The target is a DUF3828 domain-containing protein from Cytophagales: MKTRIRFNQTVLMVLLQFVLLSTTALAHTTPNESADARQAVVDFLHWYKANLLSISKIYLVDQKPGKPYAVNFKHTERYLSSLKSSQLLTDSYLAEWRTYFKQRQEGFQLSPQNEGPPTGFEYDLVMLSQDVDAQMDSLKTLKIRSVKVNGNRATVKFFLLEDYEFRLIKINNRWLINEILNLSAE

The starting design is a 90-residue minibinder: MRRRRRLTERERGRNERLYEIYLKLKEKLMEKTDDDDIMEEFQQIFWGIVAGSALQKEQLKELYRLLKEVLGDDPEFESIFEEVWRVVLE

Co-folded model of the target and the binder:
């Protein structure tokens, strides 16, 4: 028997105990980090369900009869401010939508539209879906498929009538949603 | 990602059916009113319904009230609106 197994063997036994407590967290995800990232997604979906009615009243595109469509930038800022109030979305997520709204306005100016569903606004912009009402009504059927944590970043994949990938960043010890992908709409 | 999303075949088909109904309602509205505020409200509500927003059920009720006030005595109104309801909520 190696009686000279000093600090390293004792540390190995203690680390094995820590590894057993932490292995699910360190090998693929930590239990606390994975659960926290998952919970941020669940909390956001519940928040979105609770606030969707008021958010949906914010018209983003002016649709005056006989006139070309135009993005209403007062209303797009109100829309982004409402989303920001969830405290579950990054400023980067909101900034990418702000850029998108500017691009859509340029699109309306270059190729005017005065009828039909406004191009680029033909679905709920958060869930990227034409069925967001049904999705929120079915929220108790939410099925988490995977949670992967790598440092301060996480990916949560789930099914809610369609398949989604939410990409999260940990900022100030809080998991925030940075990207939303509707995998069924790709 | 560019925040763009392609419509599925199902969504495209539903949008096409709803657009045909929209044109029928628009023609009837134009026969009854020149009010730009009514036409703007009609378009905003209708395309909001097509986009599948969470207001969809509320917007269907708002659409009905708007259209009933202008087209309530049109014999085809109720059947056309039932078609909207069916296509949206099927």
């Amino acid at each position: 028997m190696k009686t000279r197994i000093r600090f390293n063997q004792t540390v190995l036994m203690v680390l094995l105990q820590f590894v057993l407590l932490s292995t699910t967290a360190l090998a693929h995800t930590t239990p606390n980090e994975s659960a926290d990232a998952r919970q941020a997604v669940v909390d956001f979906l519940h928040w979105y369900k609770a606030n969707l009615l008021s958010i949906s009243k914010i018209y983003l595109v002016d649709q005056k009869p006989g006139k070309p469509y135009a993005v209403n930038f007062k209303h797009t800022e109100r829309y982004l401010s409402s989303l920001k109030s969830s405290q579950l979305l990054t400023d980067s997520y909101l900034a990418e939508w702000r850029t998108y709204f500017k691009q859509r306005q340029e699109g309306f100016q270059l190729s005017p539209q005065n009828e039909g569903p406004p191009t680029g606004f033909e679905y709920d912009l958060v869930m990227l879906s034409q069925d967001v009402d049904a999705q929120m009504d079915s929220l108790k059927t939410l099925k988490i498929r995977s949670v992967k944590v790598n440092g301060n970043r996480a990916t949560v994949k789930f099914f809610l009538l369609e398949d989604y990938e939410f990409r999260l960043i940990k900022i100030n010890n809080r998991w925030l949603i940075n990207e939303i992908l509707n995998l069924s709409a790709e | 990602m560019r925040r763009r999303r392609r419509l599925t075949e199902r969504e495209r088909g539903r949008n096409e059916r709803l657009y045909e109904i929209y044109l029928k309602l628009k023609e009837k509205l134009m026969e009854k009113t020149d009010d730009d505020d009514i036409m703007e409200e009609f378009q905003q509500i209708f395309w909001g319904i097509v986009a599948g927003s969470a207001l969809q059920k509320e917007q269907l009720k708002e659409l009905y009230r708007l259209l009933k006030e202008v087209l309530g005595d049109d014999p085809e109104f109720e059947s056309i609106f039932e078609e909207v309801w069916r296509v949206v909520l099927e």

The site spans target helices bearing Leu52, Leu53 and Trp97, and loops around Tyr59 to Pro65 and Glu115 to Asp133. All structures and binding outcomes here are computed, not measured.

Problem: Binder Gly52 sits in a loop, grazing target Ser129 to Asp133. Where does Gly52→Tyr stand relative to the starting design?

Solution: Level in predicted binding, so the start remains the running best. The tyrosine meets target Tyr59 and Leu60 and hydrogen-bonds to the nearby backbone. Losses elsewhere, including binder Arg5's salt bridge to target Glu162, may offset this.

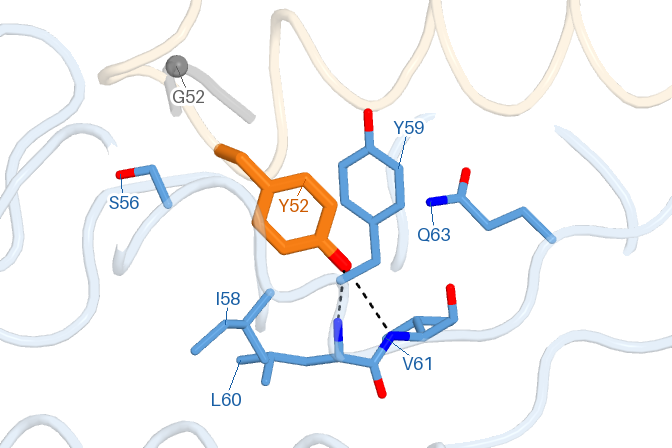
Gly52→Tyr near target Tyr59, Leu60 and Val61, with the old binder overlaid on the new pose, the old residue gray, the new orange and the target blue. Dashes in these pictures mark polar contacts in a single prediction; the text goes by what most predictions agree on, which may be fewer bonds.

Problem: Binder Gln43, in helix 2, lightly brushes target Gln63, Pro65, Tyr69 and Asn114. How does Gln43→Glu change affinity?

Solution: It is predicted to lower it. Glutamate only skims target Gln63 and Tyr69, so it probably brings a charge to the interface without a compensating partner.

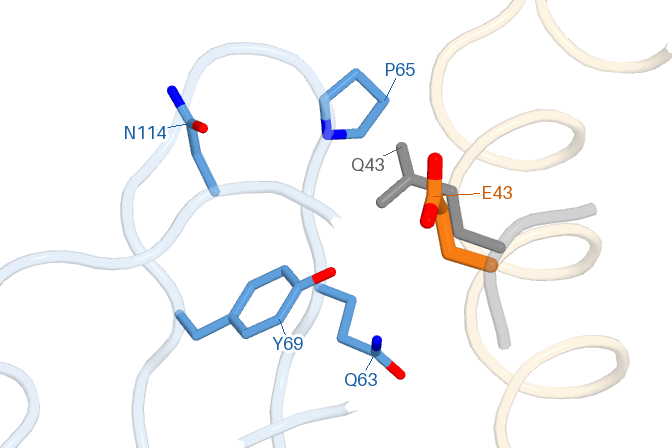
Gln43→Glu with target Gln63, Pro65, Tyr69 and Asn114.

Problem: Binder loop residue Leu55 rests against target Leu53, Ser56 and Lys57. Should Leu55→Phe be avoided?

Solution: Not necessarily; it is modelled as neutral. Phenylalanine keeps target Leu53, and its backbone hydrogen-bonds to target Asp133, apparently trading one set of contacts for another.

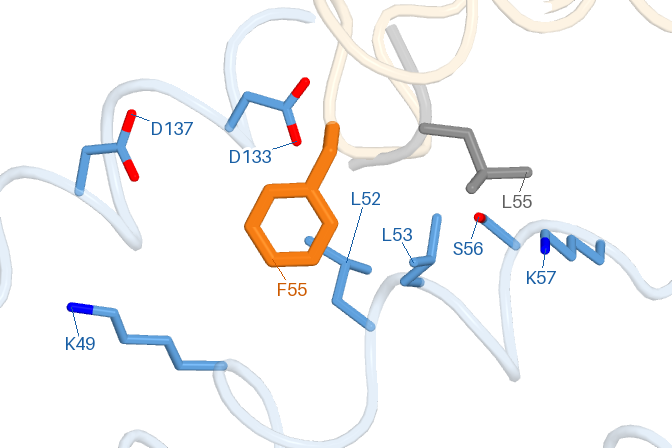
Leu55→Phe with target Leu53, Ser56, Lys57 and Asp133.

Problem: Binder Tyr22, in helix 1, lies against target Glu115. Does Tyr22→Lys damage the interface?

Solution: No, predicted binding holds. Lysine forms a salt bridge with that glutamate, but binder Tyr19 loses its hydrogen bond to it, and the two changes may cancel.

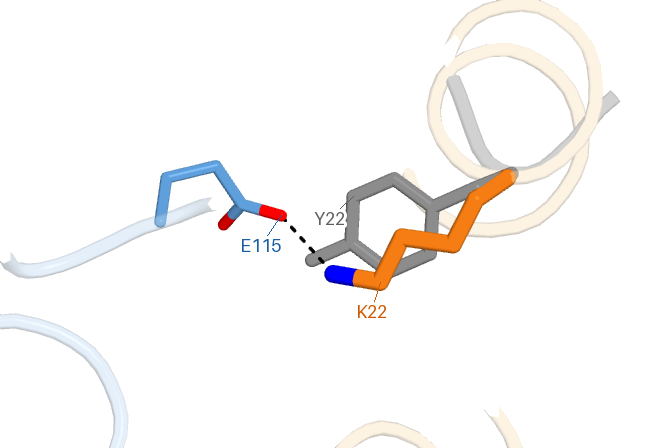
Tyr22→Lys with target Glu115.

Problem: Binder Gln44, in helix 2, touches target Tyr59 and hydrogen-bonds to target Gln63 and the Val61 backbone. Where does Gln44→Arg stand against the running best?

Solution: Level, by prediction. Arginine retains only the contact with target Tyr59, which suggests that the glutamine's hydrogen bonds contribute little net benefit.

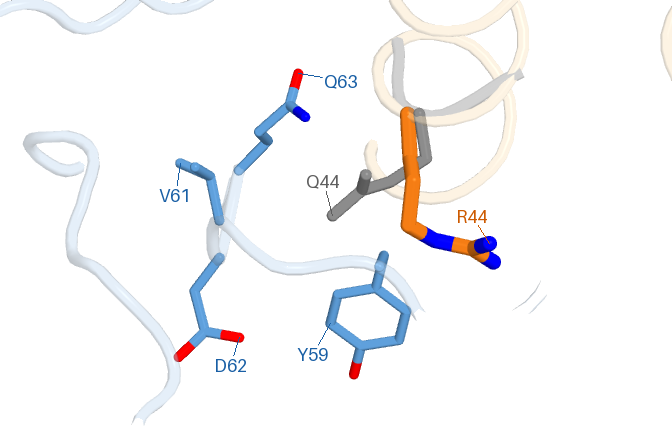
Gln44→Arg with target Tyr59, Val61, Asp62 and Gln63.

Problem: This round returns to binder Gly52 and its faint contact with target Ser129 to Asp133. How does Gly52→Ile change affinity?

Solution: Computed affinity stays about the same. Isoleucine merely grazes target Ser56, Phe121, Tyr123 and Asp124, seemingly finding no pocket to reward its hydrophobic bulk.

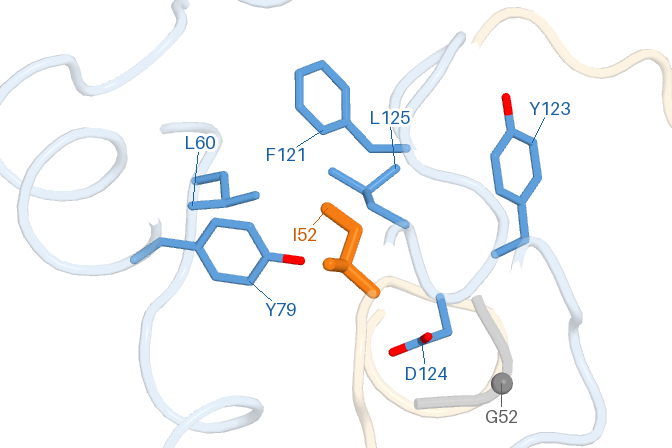
Gly52→Ile near target Phe121, Tyr123 and Asp124, with the old binder overlaid on the new pose.

Problem: Binder Gln44 hydrogen-bonds to target Val61 and Gln63 while leaning on Tyr59. Should Gln44→Val be avoided?

Solution: Not necessarily; the predicted effect is neutral. Valine gives up the hydrogen bonds but still touches target Tyr59 and Gln63. Contact with that tyrosine, shared by glutamine, arginine and valine, may be enough here.

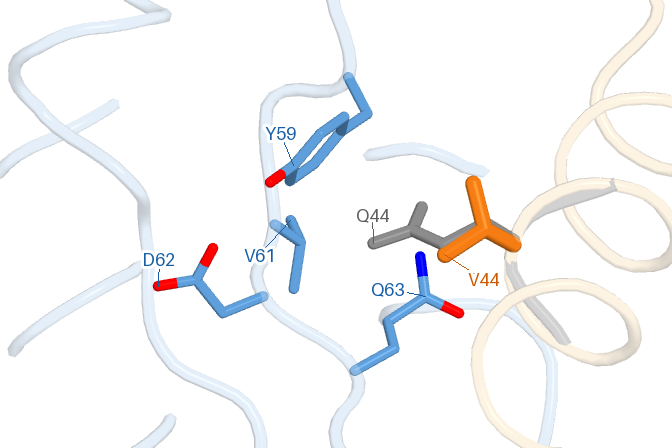
Gln44→Val with target Tyr59, Val61, Asp62 and Gln63.

Problem: Binder Ala54, in the loop after helix 2, contacts target Leu52. Does Ala54→Ile harm the interface?

Solution: No, binding is expected to hold. The larger side chain reaches the same leucine and gains no other partner, which may be why it adds nothing.

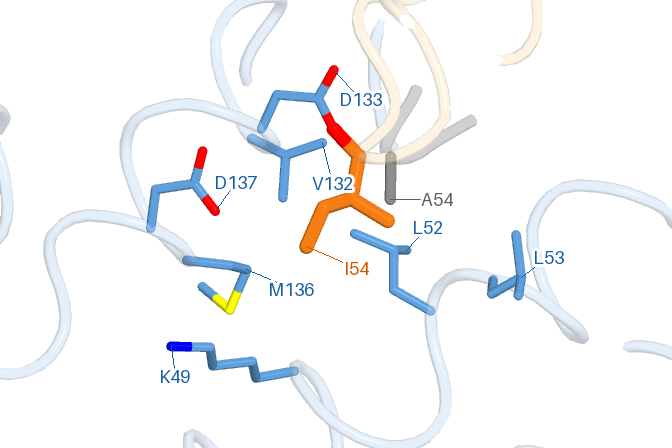
Ala54→Ile with target Leu52, Leu53 and their surroundings.

Problem: Binder Asn15, in helix 1, hydrogen-bonds to target Gln130. Where does Asn15→Leu stand relative to the running best?

Solution: Ahead in predicted binding, and the mutation is carried forward. Leucine settles against target Pro117 and Glu122, while binder Gln43 gains a hydrogen bond to target Tyr69. Covering the nonpolar proline ring is plausibly worth more than the old polar contact.

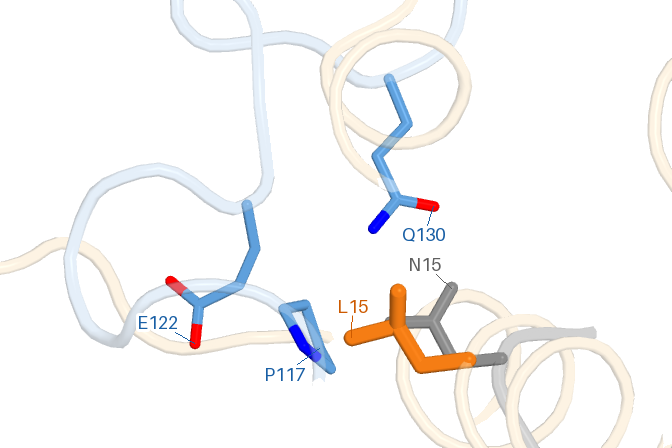
Asn15→Leu with target Pro117, Glu122 and Gln130.

Problem: In the new running best, binder Leu55 only brushes target Asp133. How does Leu55→Pro change affinity?

Solution: It is predicted to raise it, so the running best becomes Asn15→Leu/Leu55→Pro. Proline nestles against target Leu52 and Leu53. Its compact ring probably suits this hydrophobic patch and may also stiffen the binder's loop.

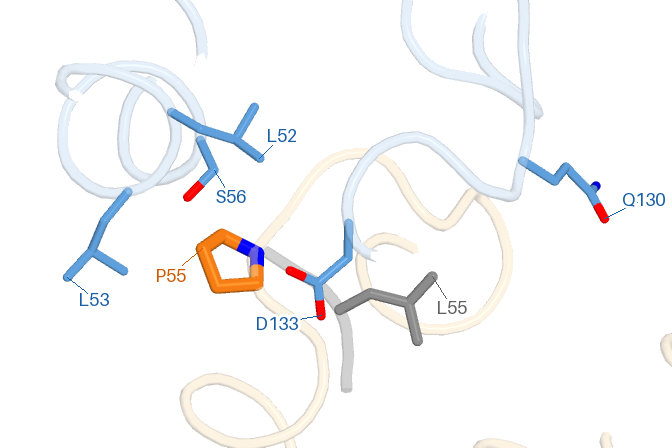
Leu55→Pro with target Leu52, Leu53 and Asp133.

Problem: Binder Glu40, in helix 2, lies along target Gln63 and Lys64, near the like-charged Asp62. Should Glu40→Asp be avoided?

Solution: Yes, predicted binding drops sharply. Aspartate makes a salt bridge with target Lys64 and touches Pro65, but leaves Gln63. Its shorter reach may be the trouble, though the contacts do not explain so large a loss.

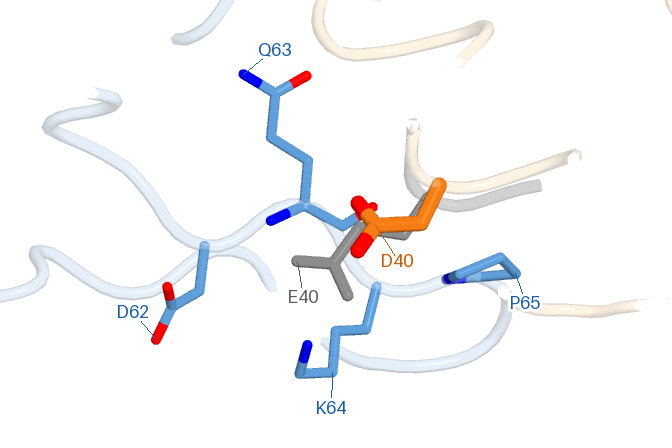
Glu40→Asp with target Asp62, Gln63, Lys64 and Pro65.

Problem: In the running best, binder Gln43 makes only glancing contact with target Gln63, Tyr69 and Asn114. Does Gln43→Asn damage the interface?

Solution: No, modelled binding improves, and the mutation joins the running best. Asparagine hydrogen-bonds to the backbone of target Gln63, as binder Glu40 now does too. A shorter, neutral amide seems to fit this loop better, even though binder Trp47 loses its hydrogen bond to target Gly116.

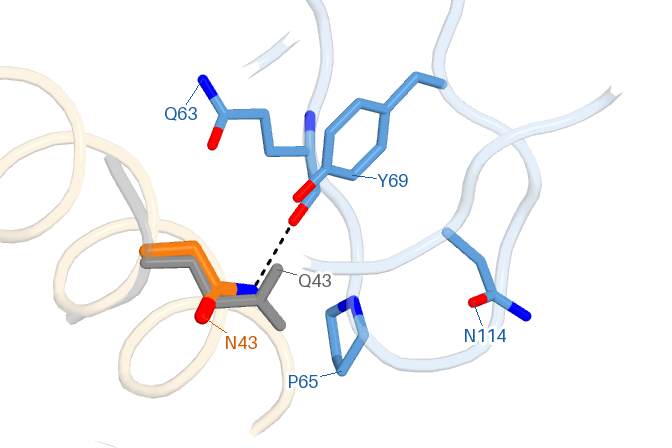
Gln43→Asn with target Gln63, Pro65, Tyr69 and Asn114.

Problem: Binder Arg10, in helix 1, forms a salt bridge with target Asp131. How does Arg10→Ala compare with the running best?

Solution: The two are level in computed binding. Alanine has no lasting contact with the target, so the bridge appears dispensable, as ion pairs competing with water often are.

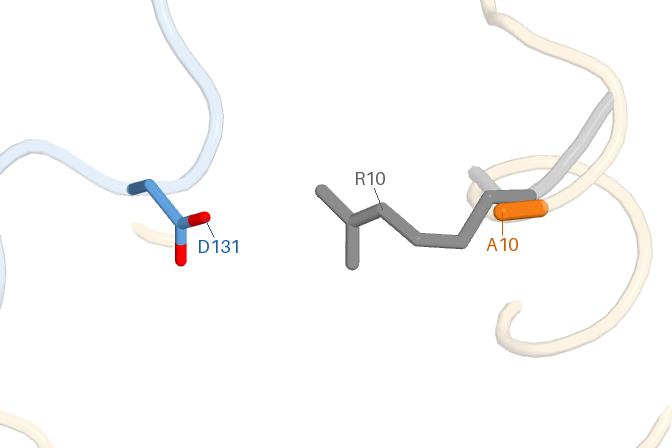
Arg10→Ala with target Asp131.

Problem: Binder Trp47, in helix 2, lies over target Gly116 and Pro117. What does Trp47→Ser do to affinity?

Solution: Predicted affinity falls. Serine hydrogen-bonds to target Gln63, but probably cannot replace a broad ring covering the glycine and proline. Binder Tyr19 and Tyr22 also lose their packing against target Glu115.

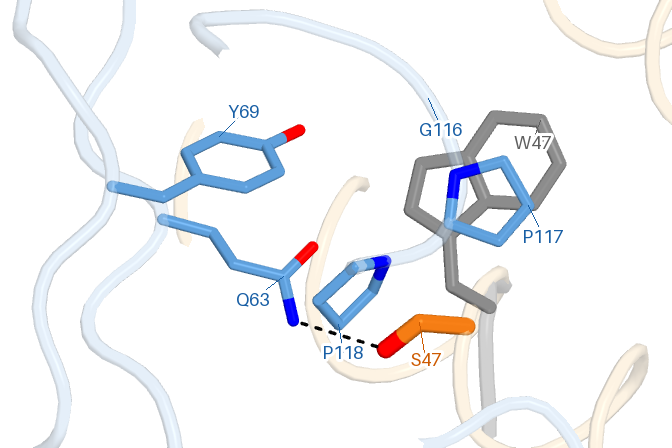
Trp47→Ser with target Gln63, Gly116 and Pro117.

Problem: Binder Glu40, still near target Asp62, now has a salt bridge to target Lys64 and a hydrogen bond to the Gln63 backbone. Should Glu40→Gln be avoided?

Solution: Not necessarily; predicted binding is about unchanged. Glutamine lies along target Gln63 and Lys64 and hydrogen-bonds to both backbones. Together with the aspartate round, this suggests that length matters more here than charge.

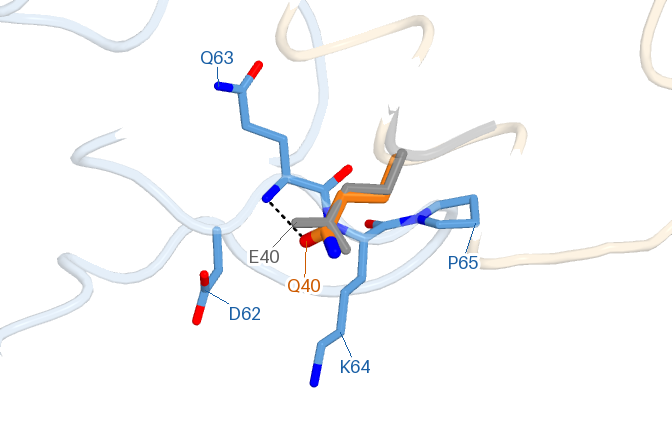
Glu40→Gln with target Asp62, Gln63, Lys64 and Pro65.

Problem: Binder Arg2, in the N-terminal loop, skims target Glu96, Trp97, Tyr100, Leu128 and Ile180. Does Arg2→Glu hurt the interface?

Solution: No, modelled binding holds. Glutamate finds no stable partner, and the position is probably too loosely engaged for a charge reversal to matter.

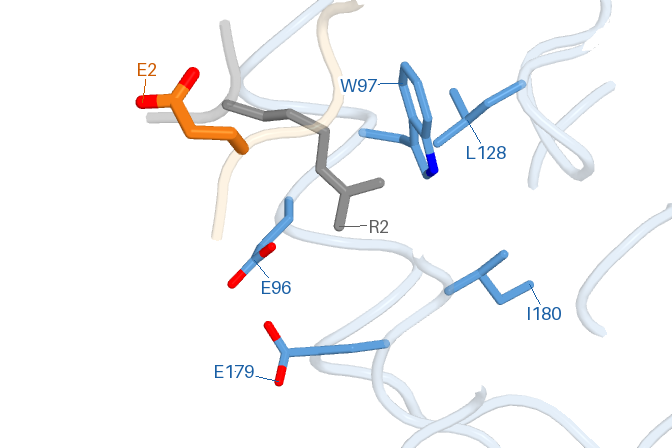
Arg2→Glu with target Glu96, Trp97, Leu128 and Ile180.

The best design overall is Asn15→Leu/Gln43→Asn/Leu55→Pro. It is predicted to bind far better than the start, with a confidently modelled interface.

Its sequence is: MRRRRRLTERERGRLERLYEIYLKLKEKLMEKTDDDDIMEEFNQIFWGIVAGSAPQKEQLKELYRLLKEVLGDDPEFESIFEEVWRVVLE

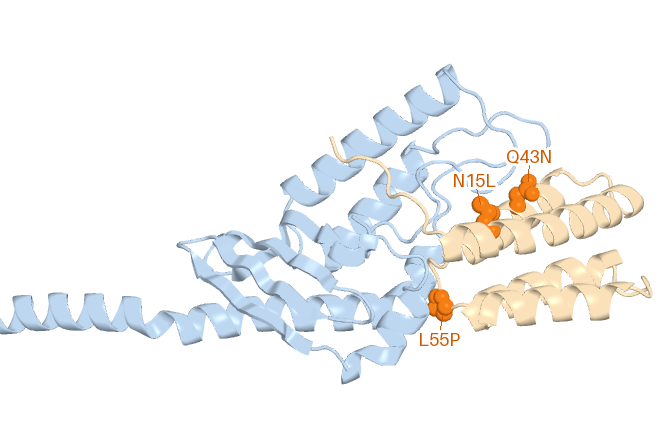
The final complex, with the target pale blue, the binder pale orange and the side chains that differ from the start as orange spheres.

For this target, the predictions favor nonpolar cover on two patches: binder Leu15 and the large aromatic Trp47 around target Pro117, and binder Pro55 against target Leu52 and Leu53. Along the target loop bearing Gln63 and Lys64, they favor polar side chains of suitable length, with a short, neutral asparagine at binder position 43 and the longer glutamate or glutamine at 40.

The substitutions to avoid, by the same predictions, are glutamate at binder position 43, serine at 47 and especially aspartate at 40. Binder positions 2, 10, 22, 44, 52 and 54 tolerate the mutations tried without gaining from them, so extra bulk or a new salt bridge is not by itself expected to strengthen binding.